# Designing a minibinder against a DUF2190 family protein

The target is a DUF2190 family protein from Sporomusaceae, and the sequence used here may be just one domain of it. The binder is a helical miniprotein of 64 residues.

Target sequence: MAKEFTFMQDDRSIDYTATADIVVGQVIPLGKICGIALTNIANGATGAVLLEGIGTCPSATGVNWGIGDELFWDDTANKITNVSTSNTHIGYAMNVKATADTTATVLLNY

Starting binder: MSRRKRQILEAIEENVPGGLESFYEWLRENHGASSMDELFALSPRELVRYLREYQRDERARAAS

Backbone model:
Amino acid sequence: MAKEFTFMQDDRSIDYTATADIVVGQVIPLGKICGIALTNIANGATGAVLLEGIGTCPSATGVNWGIGDELFWDDTANKITNVSTSNTHIGYAMNVKATADTTATVLLNY
Amino acid sequence: MSRRKRQILEAIEENVPGGLESFYEWLRENHGASSMDELFALSPRELVRYLREYQRDERARAAS
């Protein structure tokens, strides 16, 4: 019986081929999840994109959330939000975010 | 204890009212935990899953 899954490596990042110039620290929507650029990646080049970690990102104002809430990346505003519509899952909140806060701490992709 | 798990536990301590003690009390009442050792043995994924459930419960209680 053939295996449906073959292990290749246990890794926290992937190789990503950019379709536009990417700067280090940029949040990249990858379809169903996001990754974080670990280096500058020129258009057409391949670089490392982080899939697990805890860090801070710009956050939407006018919304609030609690620790553990699911968070999404608004690639139009370039900010984390708790609104899922048209946004990509990025992870879970690691802080209580007040409506006026402009940054938030996220646990990436767990 | 791994660095990631430590970071999640520290976030709970700083951001859950009553910190880890309150989170443990909730875990004991809702999932039958019998000691703090059980809380500290949870994987990062389990911690996040329970934390989400905790927040759902707290919001439901506050809304009633």

The site is a mix of strands and loops. On the target, I54, M94, L107 and Y110 make up a hydrophobic stretch that meets mainly the binder's helix 1. The binder's helix 4 runs from Y110 past Y92 to the segment spanning W65 to E70, which includes the acidic pair D69 and E70.

All structures and binding changes here are computed, by a model that evaluates predicted interfaces, and none is measured. Each mutant is compared with the reference, meaning the best design up to that point, and its mutation is carried forward only if it improves on that design.

## Around target D69 and I67

R59Q, in helix 4, is predicted to bind more weakly than the starting design. The binder's R59 forms a salt bridge with target D69, and with glutamine there the model cannot settle on a reliable complex. Glutamine is polar but shorter and uncharged, so loss of the ion pair is the likely cause.

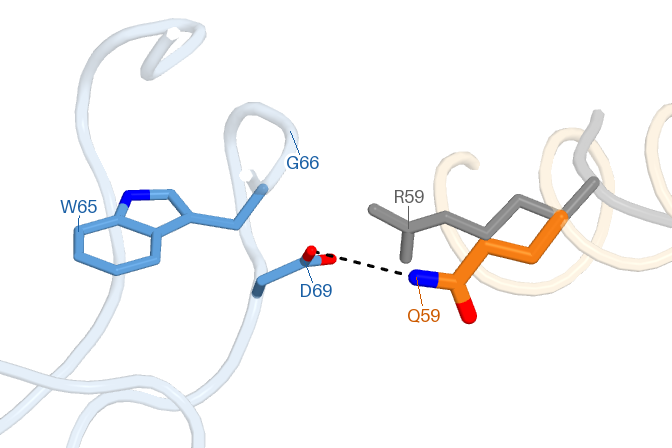
R59Q near target W65, G66 and D69, with the old side chain in gray, the new one in orange and target residues in blue. Each close-up shows one of several predicted models, with close polar atoms joined by dashes; the discussion ignores those that don't recur across predictions.

L51F is predicted to be very harmful. Binder L51, also in helix 4, rests against target I67 and G68, whereas the mutant has no dependable placement on the target. Because glycine has no side chain, the leucine lies close to the target's backbone, and a rigid aromatic ring probably needs more room than that allows.

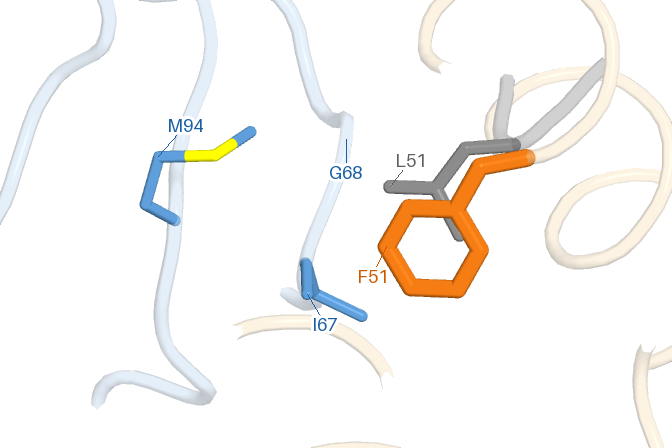
L51F laid onto the earlier design's pose, with target I67, G68 and M94.

With I12A in helix 1, predicted binding is much weaker. Binder I12 only grazes target I67, yet the alanine version cannot be docked with any certainty. So small a contact hardly explains the result. The isoleucine may support the binder's own core or hold helix 1 in position.

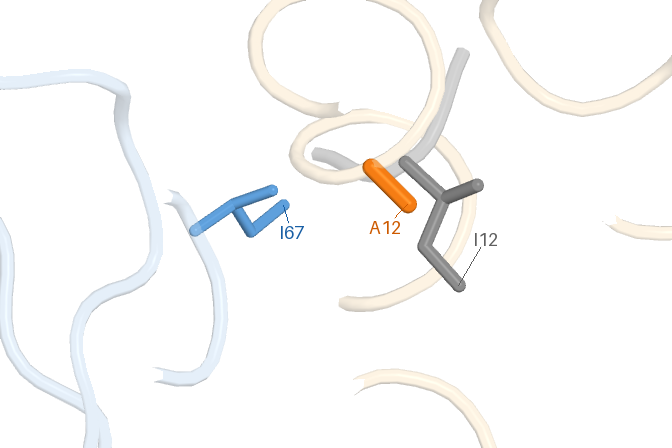
I12A laid onto the earlier design's pose, beside target I67.

## The target's I54 patch and D69 flank

R4Y, in helix 1, is predicted to be harmless, though no help either. Binder R4 lies across target G53, I54, L107 and Y110, with its positive charge near that of target R12. Tyrosine keeps G53, I54 and Y110, picks up target E52 and gives up L107. The charge at position 4 is gone, but binder R3 now sits near target R12 instead, so the gains and losses may simply cancel. The reference keeps R4.

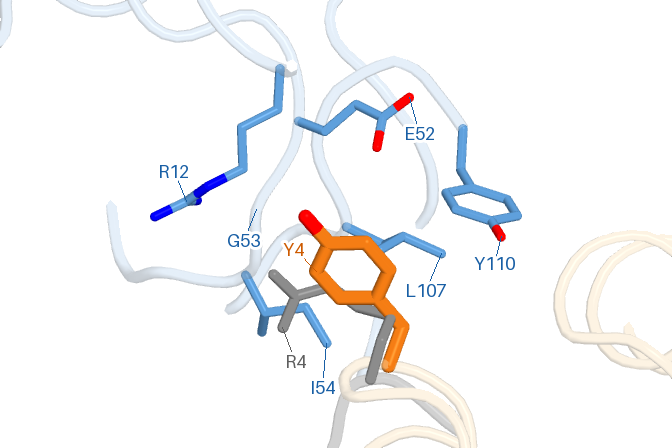
R4Y among target R12, E52, G53, I54, L107 and Y110.

The mutant R59V is predicted to bind far more weakly. As with glutamine, the salt bridge to target D69 is no longer possible and no trustworthy pose emerges. Valine is short, nonpolar and less comfortable in a helix, which may be why it costs more. Both substitutions point to a need for a long, positive side chain here.

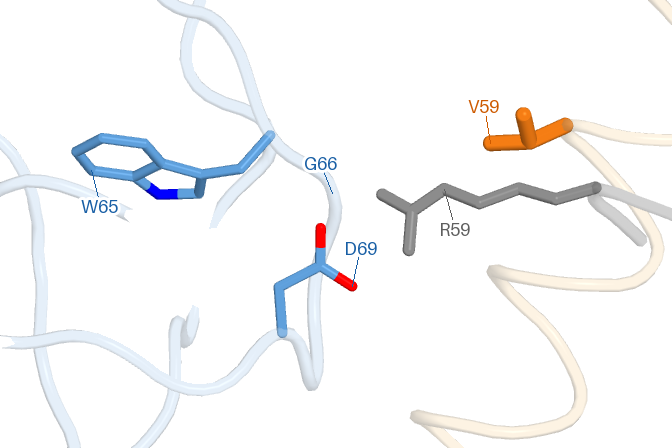
R59V facing target W65, G66 and D69.

Q55R, one helical turn before R59, is predicted to bind more tightly. Binder Q55 touches target G66 and I67 and hydrogen bonds to the I67 backbone. Arginine lets go of I67, stays on G66 and lies against D69, forming a salt bridge with it. Elsewhere, binder R45 comes into contact with target Y110, and binder R52 gains a hydrogen bond to target Y92. The added charge pairing appears to be worth more than the backbone hydrogen bond, and this mutant becomes the reference.

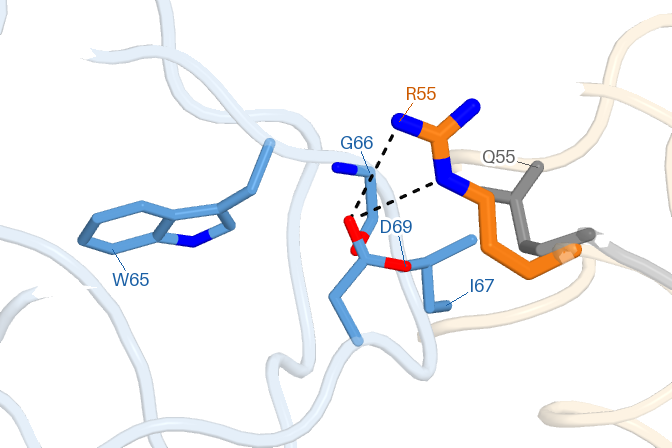
Q55R alongside target W65, G66, I67 and D69.

R4L on this background is predicted to be helpful. In the current reference, binder R4 has a salt bridge to target E52 and touches G53, I54 and Y110, but it remains close to target R12. Leucine trades the salt bridge for simple contact with E52, keeps the other three neighbors and reaches L107. Binder V48 also meets target Y110.

Leucine probably suits this largely nonpolar patch better than a charged side chain does. Removing the charge is unlikely to be the whole story, since tyrosine does that with no net benefit. The reference now carries R4L and Q55R.

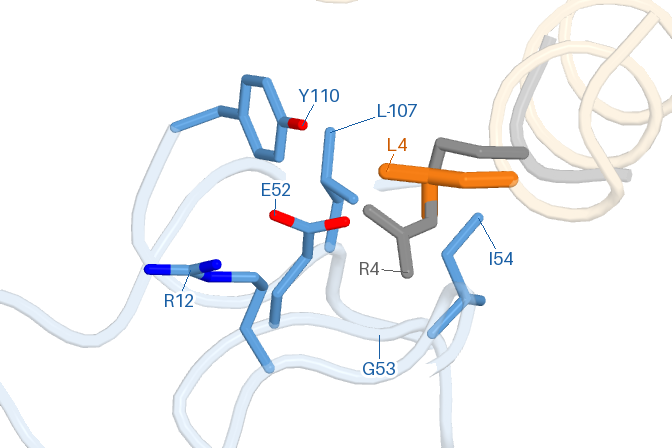
R4L surrounded by target R12, E52, G53, I54, L107 and Y110.

Predicted binding becomes much weaker with R55A. Alanine still touches target D69 and contacts G68 in place of G66, but it cannot form the salt bridge. The effects extend across the interface: binder L4 loses target E52, G53 and L107, while binder V48 gains L107. This suggests that R55 helps set how the whole binder sits, besides supplying a charge.

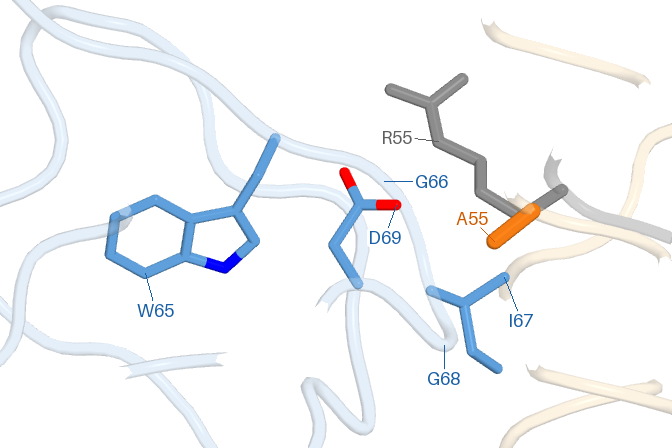
R55A with target W65, G66, I67, G68 and D69.

L4W is predicted to do a great deal of harm. Tryptophan retains the leucine's contacts with target G53, I54 and Y110, but loses E52 and L107 and leans against target R12. Binder R3 again ends up near that arginine. The indole seems too broad to settle where leucine does, so its extra hydrophobic surface brings no advantage.

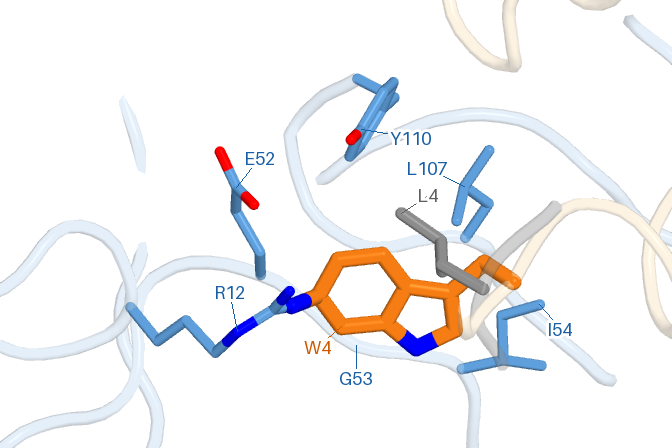
L4W next to target R12, E52, G53, I54, L107 and Y110.

## Target Y92 and the acidic pair

R52Q, in helix 4, is predicted to weaken binding. Binder R52 lies against target Y92 and hydrogen bonds to it, and glutamine does the same, so the direct contacts do not account for the difference. Charge might. Target E70 is nearby and forms a salt bridge with R52 in the starting design, and although the current reference lacks that bridge, a longer-range attraction could remain.

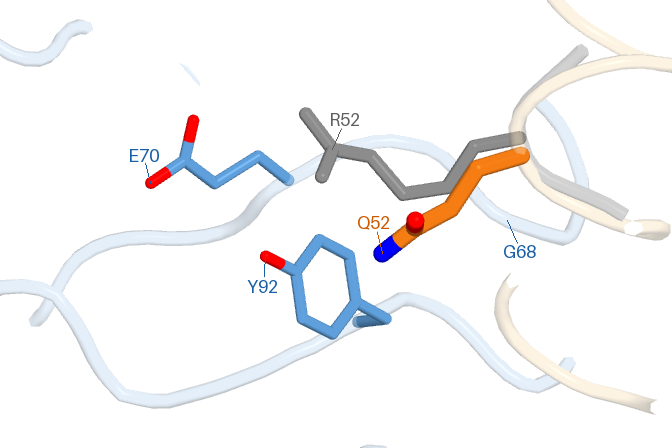
R52Q near target G68, E70 and Y92.

For R52K, predicted binding is about unchanged. Lysine preserves both the hydrogen bond and the packing with target Y92. Nearby, binder V48 shifts from Y92 to target L107, and binder I8 loses L107. Set beside the glutamine result, this suggests that position 52 benefits from a long, positive side chain and that either basic residue will serve. With no gain, R52 stays.

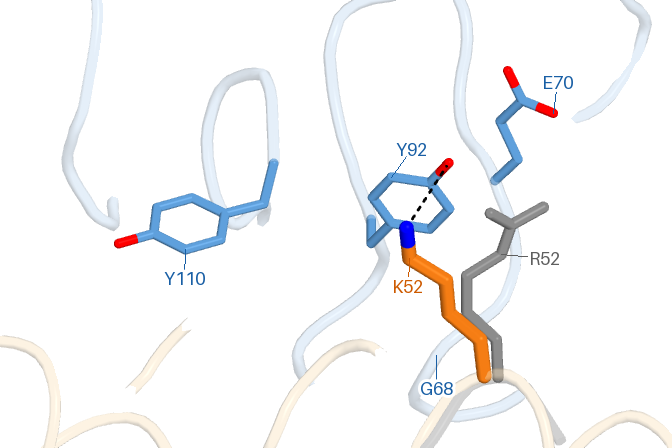
R52K with target G68, E70, Y92 and Y110.

R55S is predicted to bind much more weakly. Serine makes a hydrogen bond to target D69, but the arginine's salt bridge and its packing against G66 and D69 disappear. Binder L51 also loses target G68. Glutamine, alanine and serine all trail arginine here, which implies that reach and positive charge matter more than simply touching the aspartate.

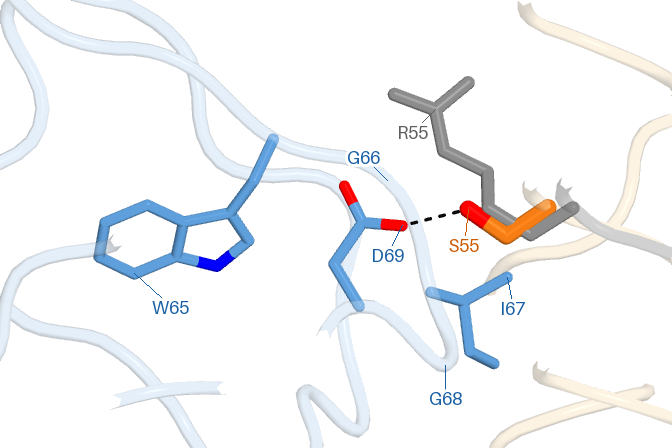
R55S beside target W65, G66, I67, G68 and D69.

## The hydrophobic stretch from target M94 to Y110

The model predicts L4A to be strongly harmful. Where leucine spans target E52, G53, I54, L107 and Y110, alanine reaches only Y110. Binder R45 and V48 also stop resting on that tyrosine, although R45 gains a hydrogen bond to its backbone. A methyl group is most likely too small to cover the patch.

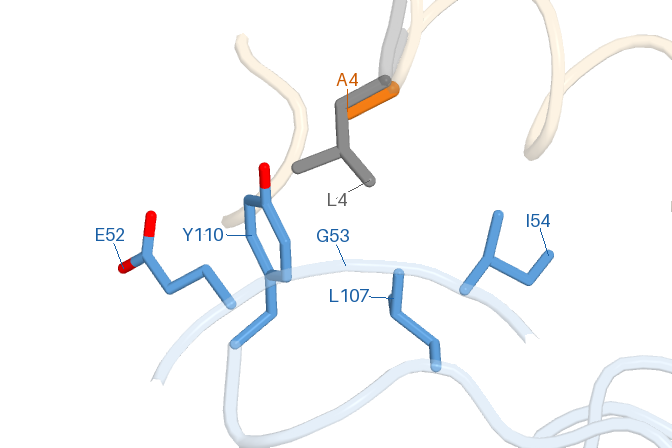
L4A opposite target E52, G53, I54, L107 and Y110.

I8F, one turn along helix 1, gives a mutant predicted to bind far more weakly. Binder I8 contacts target L107, and phenylalanine keeps that contact while adding M94. Binder R52 also regains its salt bridge with target E70. However, binder L4 loses target E52 and L107, and binder Q7 loses target I54. The ring may be propping the start of helix 1 away from the surface, at a cost greater than its local gain.

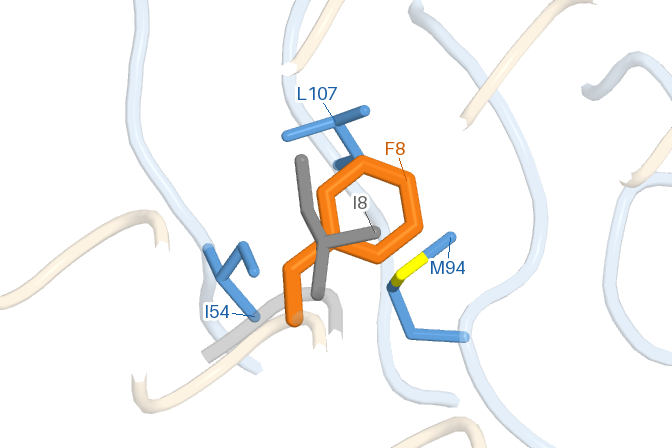
I8F against target I54, M94 and L107.

A11E, also in helix 1, is predicted to be highly damaging to binding. Both alanine and glutamate touch target M94, so the contacts alone give no explanation. A plausible one is that a larger, charged side chain has to shed water beside a nonpolar methionine, with no salt bridge to repay the cost.

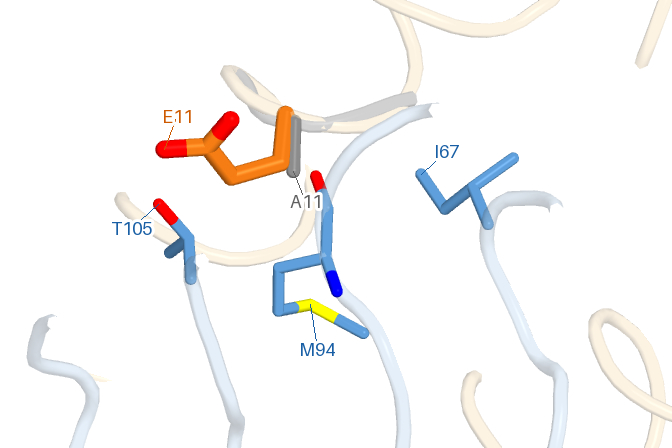
A11E near target I67, M94 and T105.

With L4Y, the binder is predicted to hold on much more weakly. Tyrosine hydrogen bonds to target R12 and the backbone of target E52, and it still contacts E52, G53, I54 and Y110. It misses L107, which binder I8 now loses as well, and binder V48 comes off target Y110. The polar gains apparently cannot replace that hydrophobic packing.

This agrees with the neutral result for R4Y. Tyrosine only matches arginine at this position, and here it is being compared with leucine.

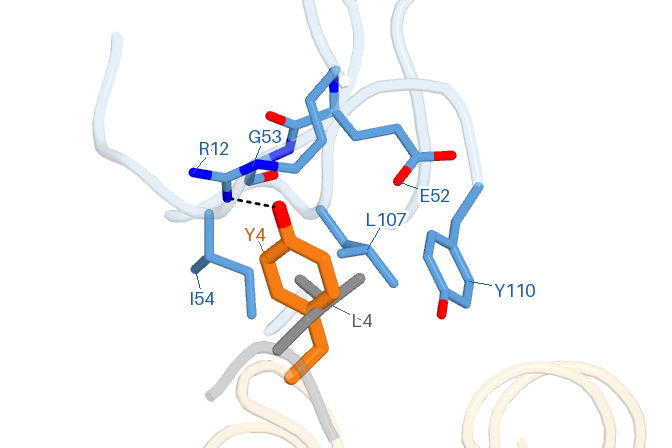
L4Y among target R12, E52, G53, I54, L107 and Y110.

P44I, in helix 4, is predicted to bind more tightly. Proline and isoleucine both sit against target Y110. In the mutant, binder I8 also reaches target M94 and binder R52 forms its salt bridge with target E70, while binder V48 loses Y110. Isoleucine may offer the tyrosine a better hydrophobic surface, or replacing proline may let the helix settle slightly differently. This mutant cannot separate the two possibilities, and it becomes the reference.

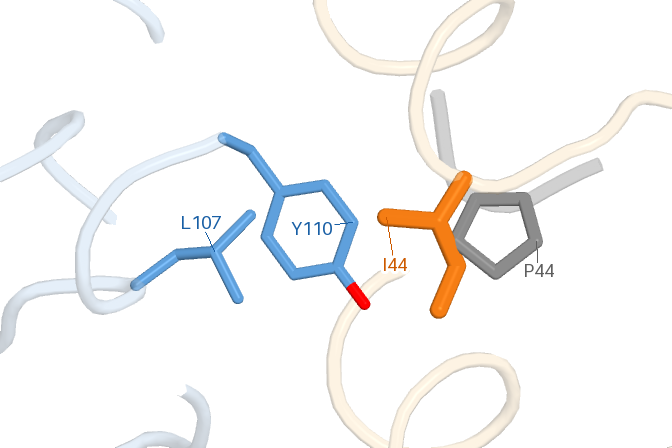
P44I beside target L107 and Y110.

## The whole interface

The best design overall combines R4L, P44I and Q55R. It is predicted to bind much more tightly than the starting design, and its interface is modelled with confidence.

Final binder: MSRLKRQILEAIEENVPGGLESFYEWLRENHGASSMDELFALSIRELVRYLREYRRDERARAAS

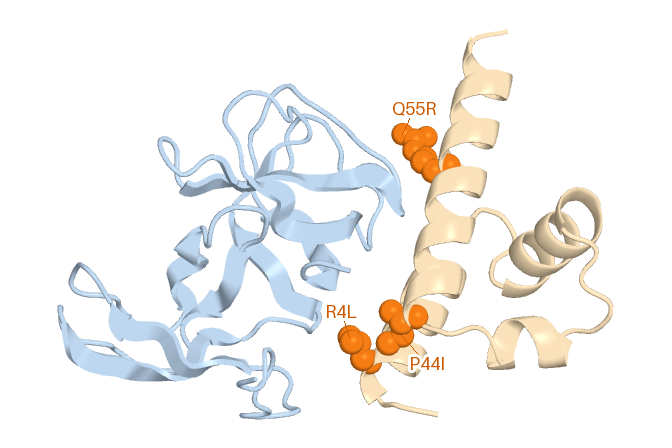
The final complex, with the target in pale blue, the binder in pale orange and the side chains that differ from the start as orange spheres.

On the target's hydrophobic stretch, the predictions favor aliphatic side chains of the right size. Binder L4 covers target G53, I54, L107 and Y110, binder I8 meets M94 and L107, and binder I44 rests on Y110. Binder A11 suits M94, and binder L51 fits against I67 and G68. Binder I12 also seems worth keeping, despite its minimal contact.

On the acidic side, the predictions favor long, positive residues: arginines at binder positions 55 and 59 for target D69, and arginine or lysine at position 52 beside target Y92 and E70. Binder N15, which hydrogen bonds to the backbone of target M94 and V96, and binder R45 and V48, which touch target Y110 and Y92 respectively, also contribute contacts but are never mutated here.

The changes the predictions argue against are aromatic rings in place of the aliphatic residues at binder positions 4, 8 and 51, alanine at 4 or 12, glutamate at 11, and neutral replacements for the basic residues at 52, 55 and 59.